The target is a serine protease, or possibly one domain of it.

Target sequence: MAIIPDFFLNAVVALGIDGGDGKKHWIGTGFIVGRKEIDNPNLSTYYIITNKHVIEQQKYVYIRFNSLGGELVKDYRISLYDSMGVPMFSAHPHDKTDIIALQILPQTLINDKSIWGAFDLADHALTLEQMQNTGVNEGSLVYALGFPMDLVAPIKVPICRLGCISRVTDAFLLKKGTPIFLVDAQTFPGNSGGPIVSRPEHISIGGTPSNTSANLIGILSAYIPYRETLYSRQTGRDRMIQEENSGLTIVHPVDRIKEVVELEWARIETQKKAANNVATLPAPQATKEEVAV

Starting binder, an 86-residue miniprotein: GKPVPSSILLKFADGSSLYINAAFMTDEAKKAFIEAAKEHNKEIAKVKDEAEKQKLLNAFTDKLLEIQAKYYGNGQLLNFWFSTAR

Co-folded model of the target and the binder:
Amino acid sequence: MAIIPDFFLNAVVALGIDGGDGKKHWIGTGFIVGRKEIDNPNLSTYYIITNKHVIEQQKYVYIRFNSLGGELVKDYRISLYDSMGVPMFSAHPHDKTDIIALQILPQTLINDKSIWGAFDLADHALTLEQMQNTGVNEGSLVYALGFPMDLVAPIKVPICRLGCISRVTDAFLLKKGTPIFLVDAQTFPGNSGGPIVSRPEHISIGGTPSNTSANLIGILSAYIPYRETLYSRQTGRDRMIQEENSGLTIVHPVDRIKEVVELEWARIETQKKAANNVATLPAPQATKEEVAV
Amino acid sequence: GKPVPSSILLKFADGSSLYINAAFMTDEAKKAFIEAAKEHNKEIAKVKDEAEKQKLLNAFTDKLLEIQAKYYGNGQLLNFWFSTAR
């Protein structure tokens, strides 16, 4: 029996760019979330979530979905900007909140029979308040899901890294702003933009709540460097600064993910209304027109 | 008249494909996307250098965005997805 549902693993994608040498360079991680329609909760819109810094300076990106090997790997290329140079995604408005959301239409993935999944923001995610109320706090075990940069293989499944919440209580106490929390996990630069998922807890210390579900709790942004100044004992002077990975990573909570998803949803809805046409949802069909060129 | 398909899949000789998904696909827009894809296929076949192929792919992507802007405006949701064979 799996601790993490398979569709959580299938929601995690690798993000890449053209390398200039005909090869793709994998620069980070992203994941898909679902937003239920208010008027029809059986319908959802879907979004790729990643860090601002992962897609910064990029006009085009490749999205690689999971594969089981022995089959052709499918990479999807998208433009991040329209023909007028306007972004086709939304960034969180707070400068230090390192999140973007880009709406996708999963019909392409369905038609290609690609392996994909999504975290439902209503059913699979915990906000800071929900984390506090369910006992997901300091010492709670978590998984960081992502792709190391140069991992090339016929099987593209995200790497799962075990960690724990190092500090979140200060985020629970803040009433304003965009608080972060800290996770102790050994992550790689390619983990940026990947999801942090709580580990189900079936045993707790008496008198404490427990969360028996795996839930999305945030997006990984960056590690905190450990810096060490090397001194000469004879002179008492600094000689160099050495920087290492401290094992602590910065995580933006689901609250911030929901905020940017709402902005992206609103951006698309405004565009539909401005088009002044009969606005319909894309009509996913079992059939489509195929043309050999 | 007959319903307009909601999507079009363009298949290239190298096994790659381009899926264009729009709420409405007029015959004029469909013809424009197909014409651009045929021109790209001709130009890419003349080139062996990978850096030149990337330039052609970028130009093709930009042309698709121009067609989108012409027929749908920049406010309509269109995702240009290239499925590549490996």

The site has two main parts. The target's terminal strand, around E289 to V293, pairs with the binder's first strand, while a surface including Y60, R77 and T108 meets the binder's second helix and other strands. All structures and binding effects described here are computed, not measured. Edited positions always belong to the binder, and the residues they touch belong to the target.

Problem: L9, in the first strand, lies against K288 and E290. Does L to F at position 9 bring about stronger predicted binding than that of the starting design?

Solution: No; predicted binding is about the same, and the start remains the running best. F9 keeps the same neighbours and backbone pairing, so the ring seems to add little. Binder K11 loses its salt bridge to E290, while contacts appear elsewhere.

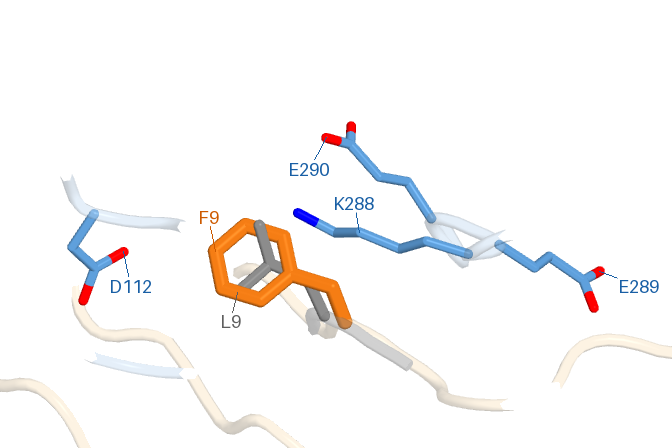
L to F at position 9 near target K288, E289 and E290, with the old side chain gray, the new one orange and target residues blue. Dashes in these pictures mark polar contacts in a single prediction; a bond that most other predictions lack is treated as absent in the text.

Problem: Helix residues N41 and Q54 hydrogen-bond to the backbones of V293 and G20 respectively, and loop residue Q76 grazes Q271 and A275. What happens with N to I at position 41, Q to K at 54 and Q to F at 76?

Solution: Predicted binding gets much weaker, and the mutant is dropped. It cannot be placed reliably on the target. Isoleucine cannot supply N41's side-chain hydrogen bond, but any of the edits could be responsible.

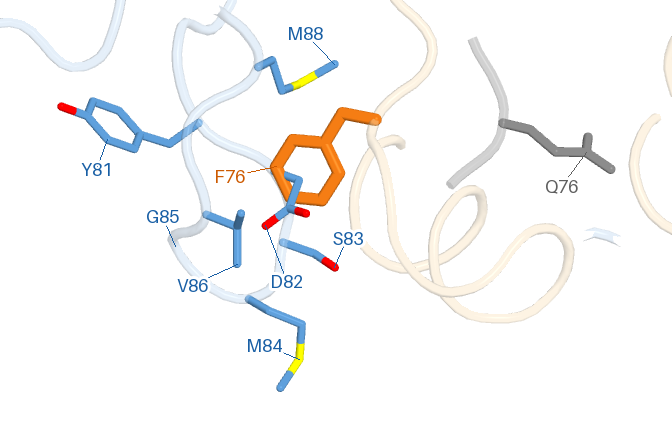
Q to F at position 76, laid onto the earlier pose, near target D82, M84 and M88.

Problem: Loop residue A23 only brushes T280. Is it true that A to I at position 23 would leave binding unaffected?

Solution: No, binding is predicted to rise, and this becomes the running best. I23 rests against K272, probably because the larger hydrophobic side chain reaches a helix that alanine cannot. Binder Y19 and N21 also gain hydrogen bonds to D112 and T108 respectively.

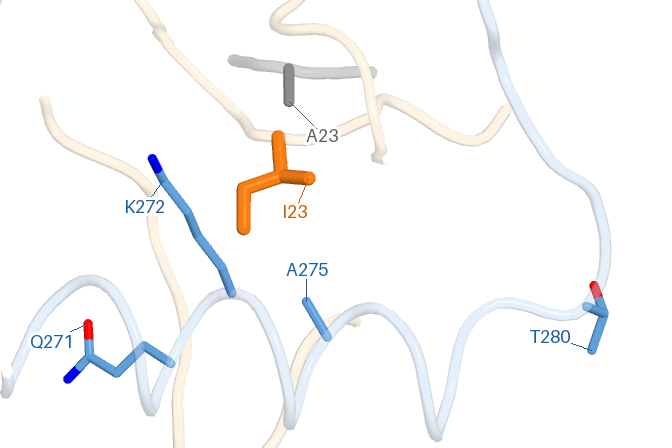
A to I at position 23, with target Q271, K272, A275 and T280.

Problem: Loop residue A85 lightly touches V73. Does A to E at position 85 weaken or strengthen binding?

Solution: It weakens predicted binding, so alanine stays. E85 only skims K24, L72 and V73, and binder N21 loses its bond to T108. The added charge may be costly without a firm partner.

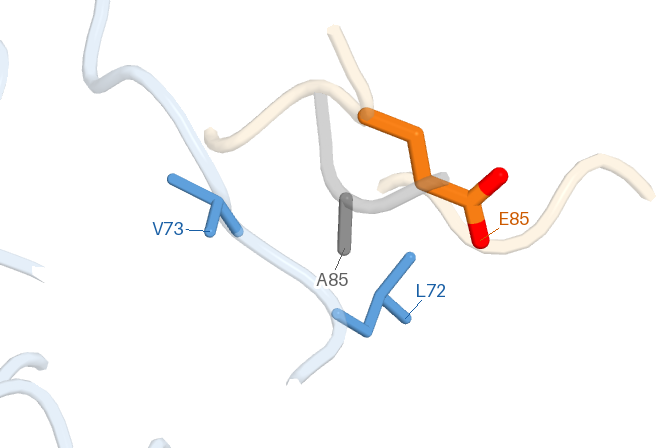
A to E at position 85, beside target L72 and V73.

Problem: W81, in the third strand, nestles among I63, F65, Y76, I78, I104 and T108. Does W to I at position 81 give stronger binding than the running best?

Solution: No, predicted binding weakens greatly, and tryptophan stays. I81 reaches only Y76 and I78. Though hydrophobic, it is apparently too small to fill this largely nonpolar pocket.

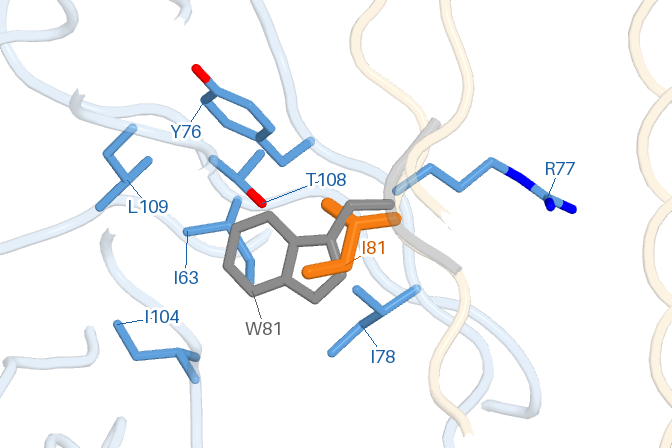
W to I at position 81, among target I63, Y76, I78, I104 and T108.

Problem: Loop residue P5 makes a backbone hydrogen bond with T287, and third-strand N79 grazes L105. What happens if we go with P to V at position 5 and N to L at 79?

Solution: Modelled binding gets much weaker, and neither edit is kept. V5 loses the backbone bond, L79 has no lasting contact, and binder W81 slips away from F65. Proline's rigidity may help align the first strand, though the two effects cannot be separated.

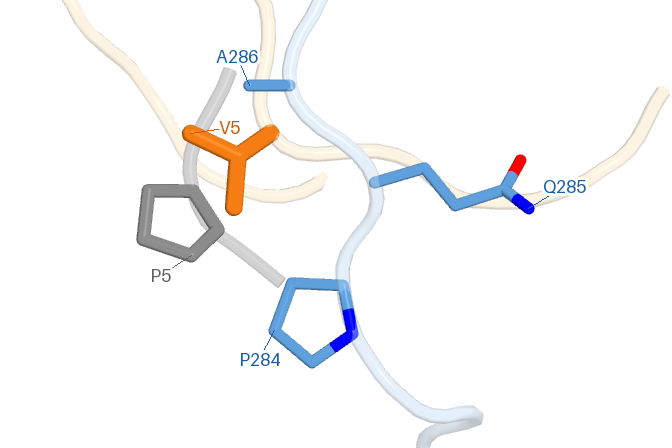
P to V at position 5, near target P284, Q285 and A286.

Problem: K30, in the first helix, forms a salt bridge with E289, and third-strand F82 pairs with the backbone of R77. Would K to D at position 30 and F to H at 82 leave binding unaffected?

Solution: No, predicted binding drops sharply, and the running best stands. H82 keeps the backbone pairing, but D30 puts a negative charge near E289. Turning attraction into repulsion is a likely cause, although histidine may contribute.

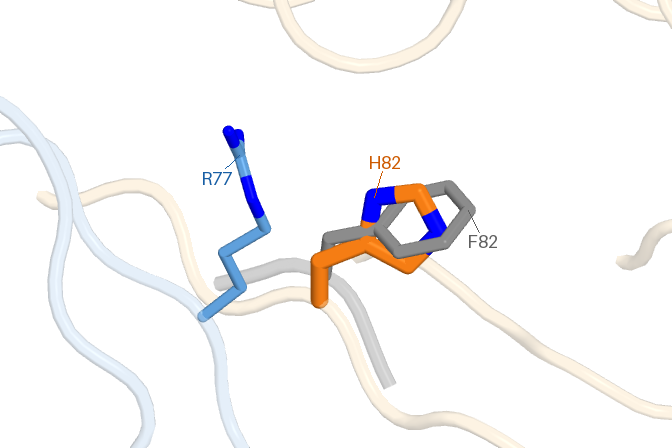
F to H at position 82, beside target R77.

Problem: K30 pairs with E289, while second-helix N58 touches Y60 and hydrogen-bonds to R77. Do K to D at position 30 and N to L at 58 weaken or strengthen binding?

Solution: They greatly weaken predicted binding and are discarded. No trustworthy pose emerges. Plausibly D30 again repels E289, while leucine cannot accept the hydrogen bond from R77.

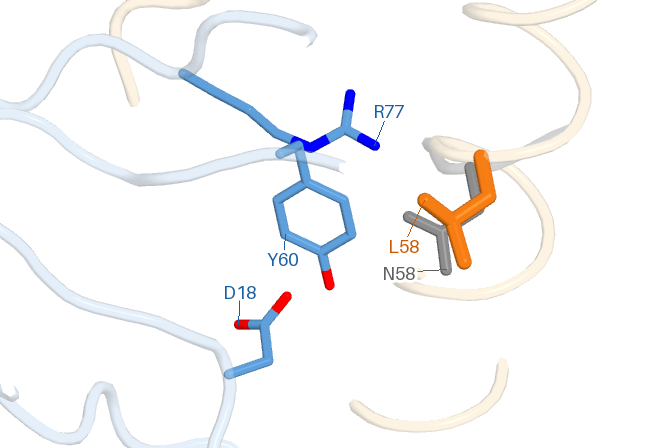
N to L at position 58, with target D18, Y60 and R77.

Problem: G1, at the binder's tip, has no stable contact. Does G to K at position 1 bring about stronger binding?

Solution: No; predicted binding roughly matches the running best, which is retained. K1 finds no steady partner either, which probably explains the indifference.

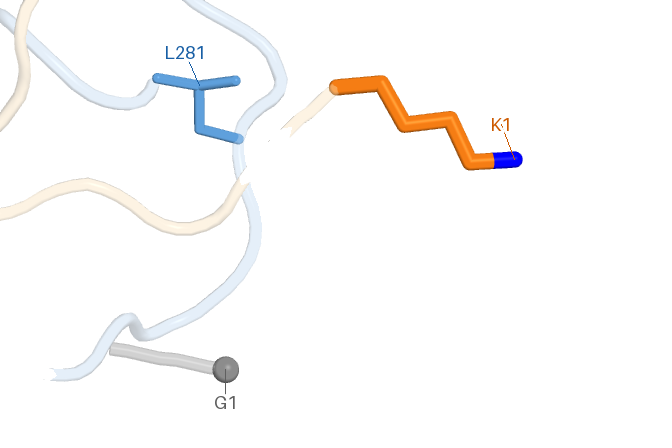
G to K at position 1, with the old binder laid onto the new pose, near target L281.

Problem: In the second helix, L57 leans on R77 and E66 brushes S83. What happens with L to V at position 57 and E to Y at 66?

Solution: Computed binding gets much weaker, so both edits are dropped. V57 still touches R77, Y66 has no steady partner, and binder L77 leaves Q271. These modest contact changes do not explain so large a loss.

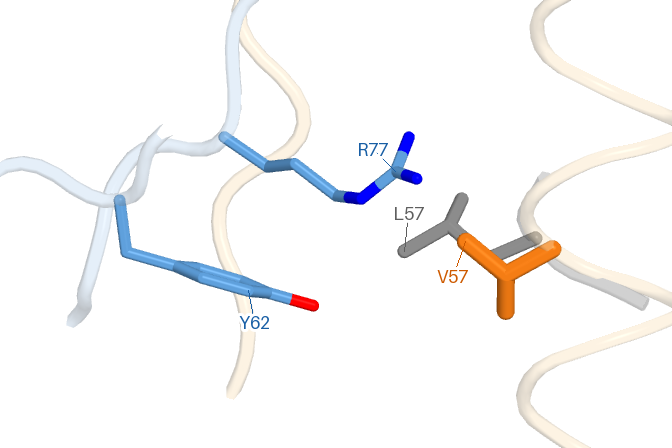
L to V at position 57, near target Y62 and R77.

Problem: First-strand L10 touches V291 and V293, first-helix K38 touches V293, and F82 pairs with R77. Is it true that L to F at position 10, K to Q at 38 and F to L at 82 would leave binding unaffected?

Solution: No, binding is expected to drop, and the mutant is set aside. The edited residues keep their contacts, but binder K11 loses its backbone bonds to V291 and V293. Bulky F10 may disturb the neighbouring strand pairing, though it is not tested alone.

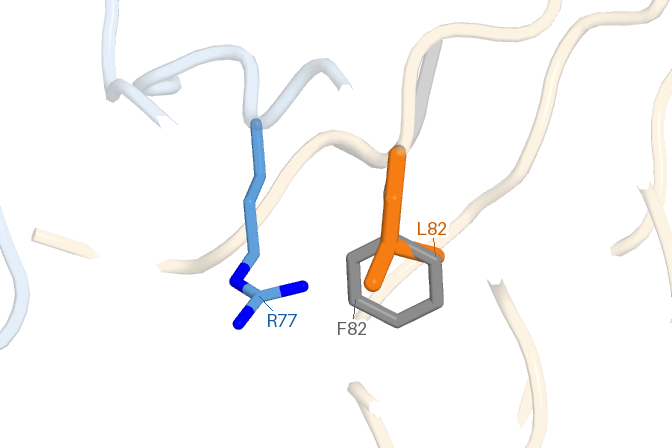
F to L at position 82, beside target R77.

Problem: L10 touches V291 and V293, while in the third strand N79 grazes L105 and S83 rests on Y76. Do L to I at position 10, N to T at 79 and S to R at 83 weaken or strengthen binding?

Solution: They strengthen predicted binding, and all three enter the running best. R83 keeps the Y76 contact and forms a salt bridge with D112, despite the target's positive K74 nearby. I10 touches only V293, and T79 still grazes L105. The bridge is a plausible source of the gain, but the credit belongs to the set.

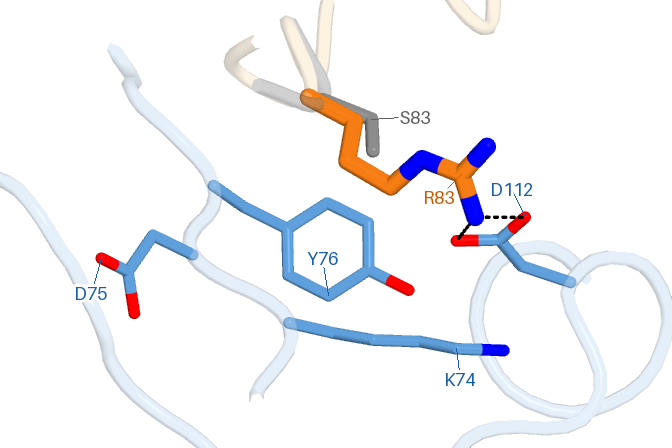
S to R at position 83, with target K74, Y76 and D112.

Problem: Loop residue P3 has no steady contact, while second-strand Y19 lies against T108 and D112 and hydrogen-bonds to the latter. Do P to I at position 3 and Y to E at 19 bring about stronger binding?

Solution: No, predicted binding weakens greatly, and neither is kept. I3 remains unengaged. E19 touches T108 and bonds to N111 but loses D112, suggesting that an acid is a poor substitute for tyrosine beside that aspartate.

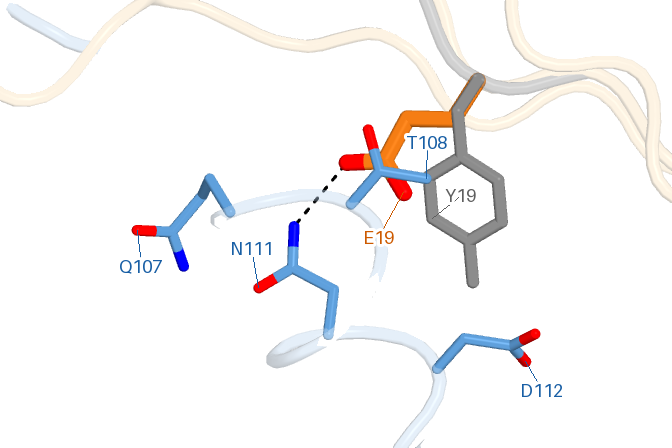
Y to E at position 19, near target T108, N111 and D112.

Problem: In the second helix, Q54 now hydrogen-bonds to D18 and Y62, and N58 to R77. What happens if we go with Q to E at position 54 and N to D at 58?

Solution: Predicted binding is roughly unchanged, so the running best stays. Both acids form salt bridges with R77, but E54 also sits near the negative D18. Repulsion and the cost of shedding water may cancel the attraction.

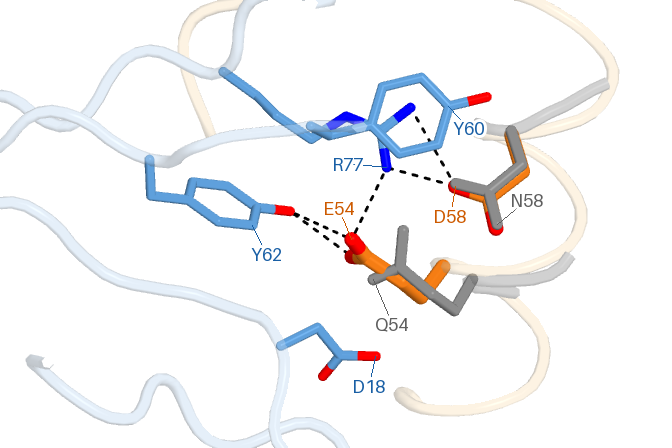
Q to E at position 54 and N to D at 58, with target D18, Y60, Y62 and R77.

Problem: P3 lacks a stable partner, and first-strand K11 makes a salt bridge with E290. Would P to N at position 3 and K to Q at 11 leave binding unaffected?

Solution: Yes, predicted binding is essentially unaffected, and the edits are not carried forward. N3 stays free. Q11 loses the bridge but keeps its backbone bonds to V291 and V293, which may matter more than the charge.

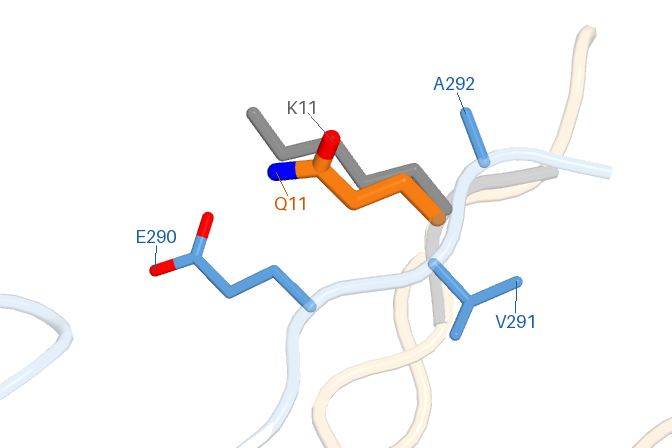
K to Q at position 11, beside target E290, V291 and A292.

Problem: Second-helix Q68 has no lasting contact, and F82 meets R77 through its backbone. Do Q to E at position 68 and F to Y at 82 weaken or strengthen binding?

Solution: They strengthen predicted binding, giving a new running best. Y82 keeps the backbone bond and also lies against R77, while binder Q76 gains a bond to the backbone of P87. Since E68 remains unengaged, tyrosine against arginine is the likelier explanation, though neither edit is isolated.

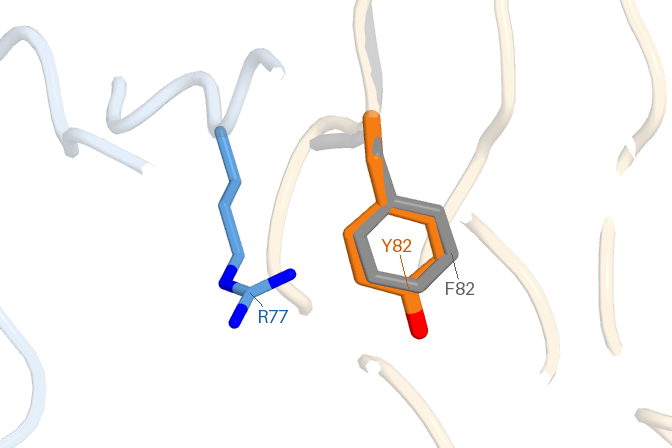
F to Y at position 82, beside target R77.

That mutant is the best overall and is predicted to bind far better than the start. It carries I10, I23, E68, T79, Y82 and R83.

Final sequence: GKPVPSSILIKFADGSSLYINAIFMTDEAKKAFIEAAKEHNKEIAKVKDEAEKQKLLNAFTDKLLEIEAKYYGNGQLLTFWYRTAR

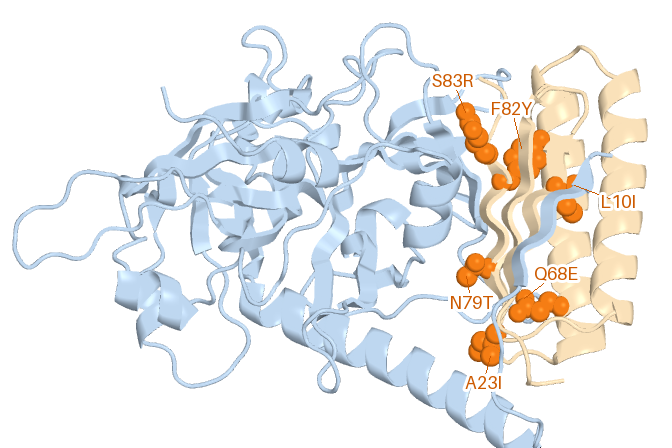
The whole final complex, with the target pale blue, the binder pale orange and side chains that differ from the start as orange spheres.

The predictions favor a binder that pairs backbones in two places: positions 7 to 11 along the target's terminal strand, and 82 and 84 along target R77 and D75. The clearest side-chain preferences are a large aromatic at 81 for the nonpolar pocket and a hydrophobic residue at 23 that reaches target K272.

Combined edits suggest tyrosine at 19 and arginine at 83 for target D112, tyrosine at 82 and a hydrogen-bond acceptor at 58 for target R77, and a positive charge at 30 for target E289. They also argue, less directly, for keeping binder P5, N41 and L57. Position 1 and the charge at 11 appear tolerant. The predictions disfavor shrinking 81 or placing an acid at 85, and probably also acids at 19 or 30 and bulk that disrupts the strand pairing.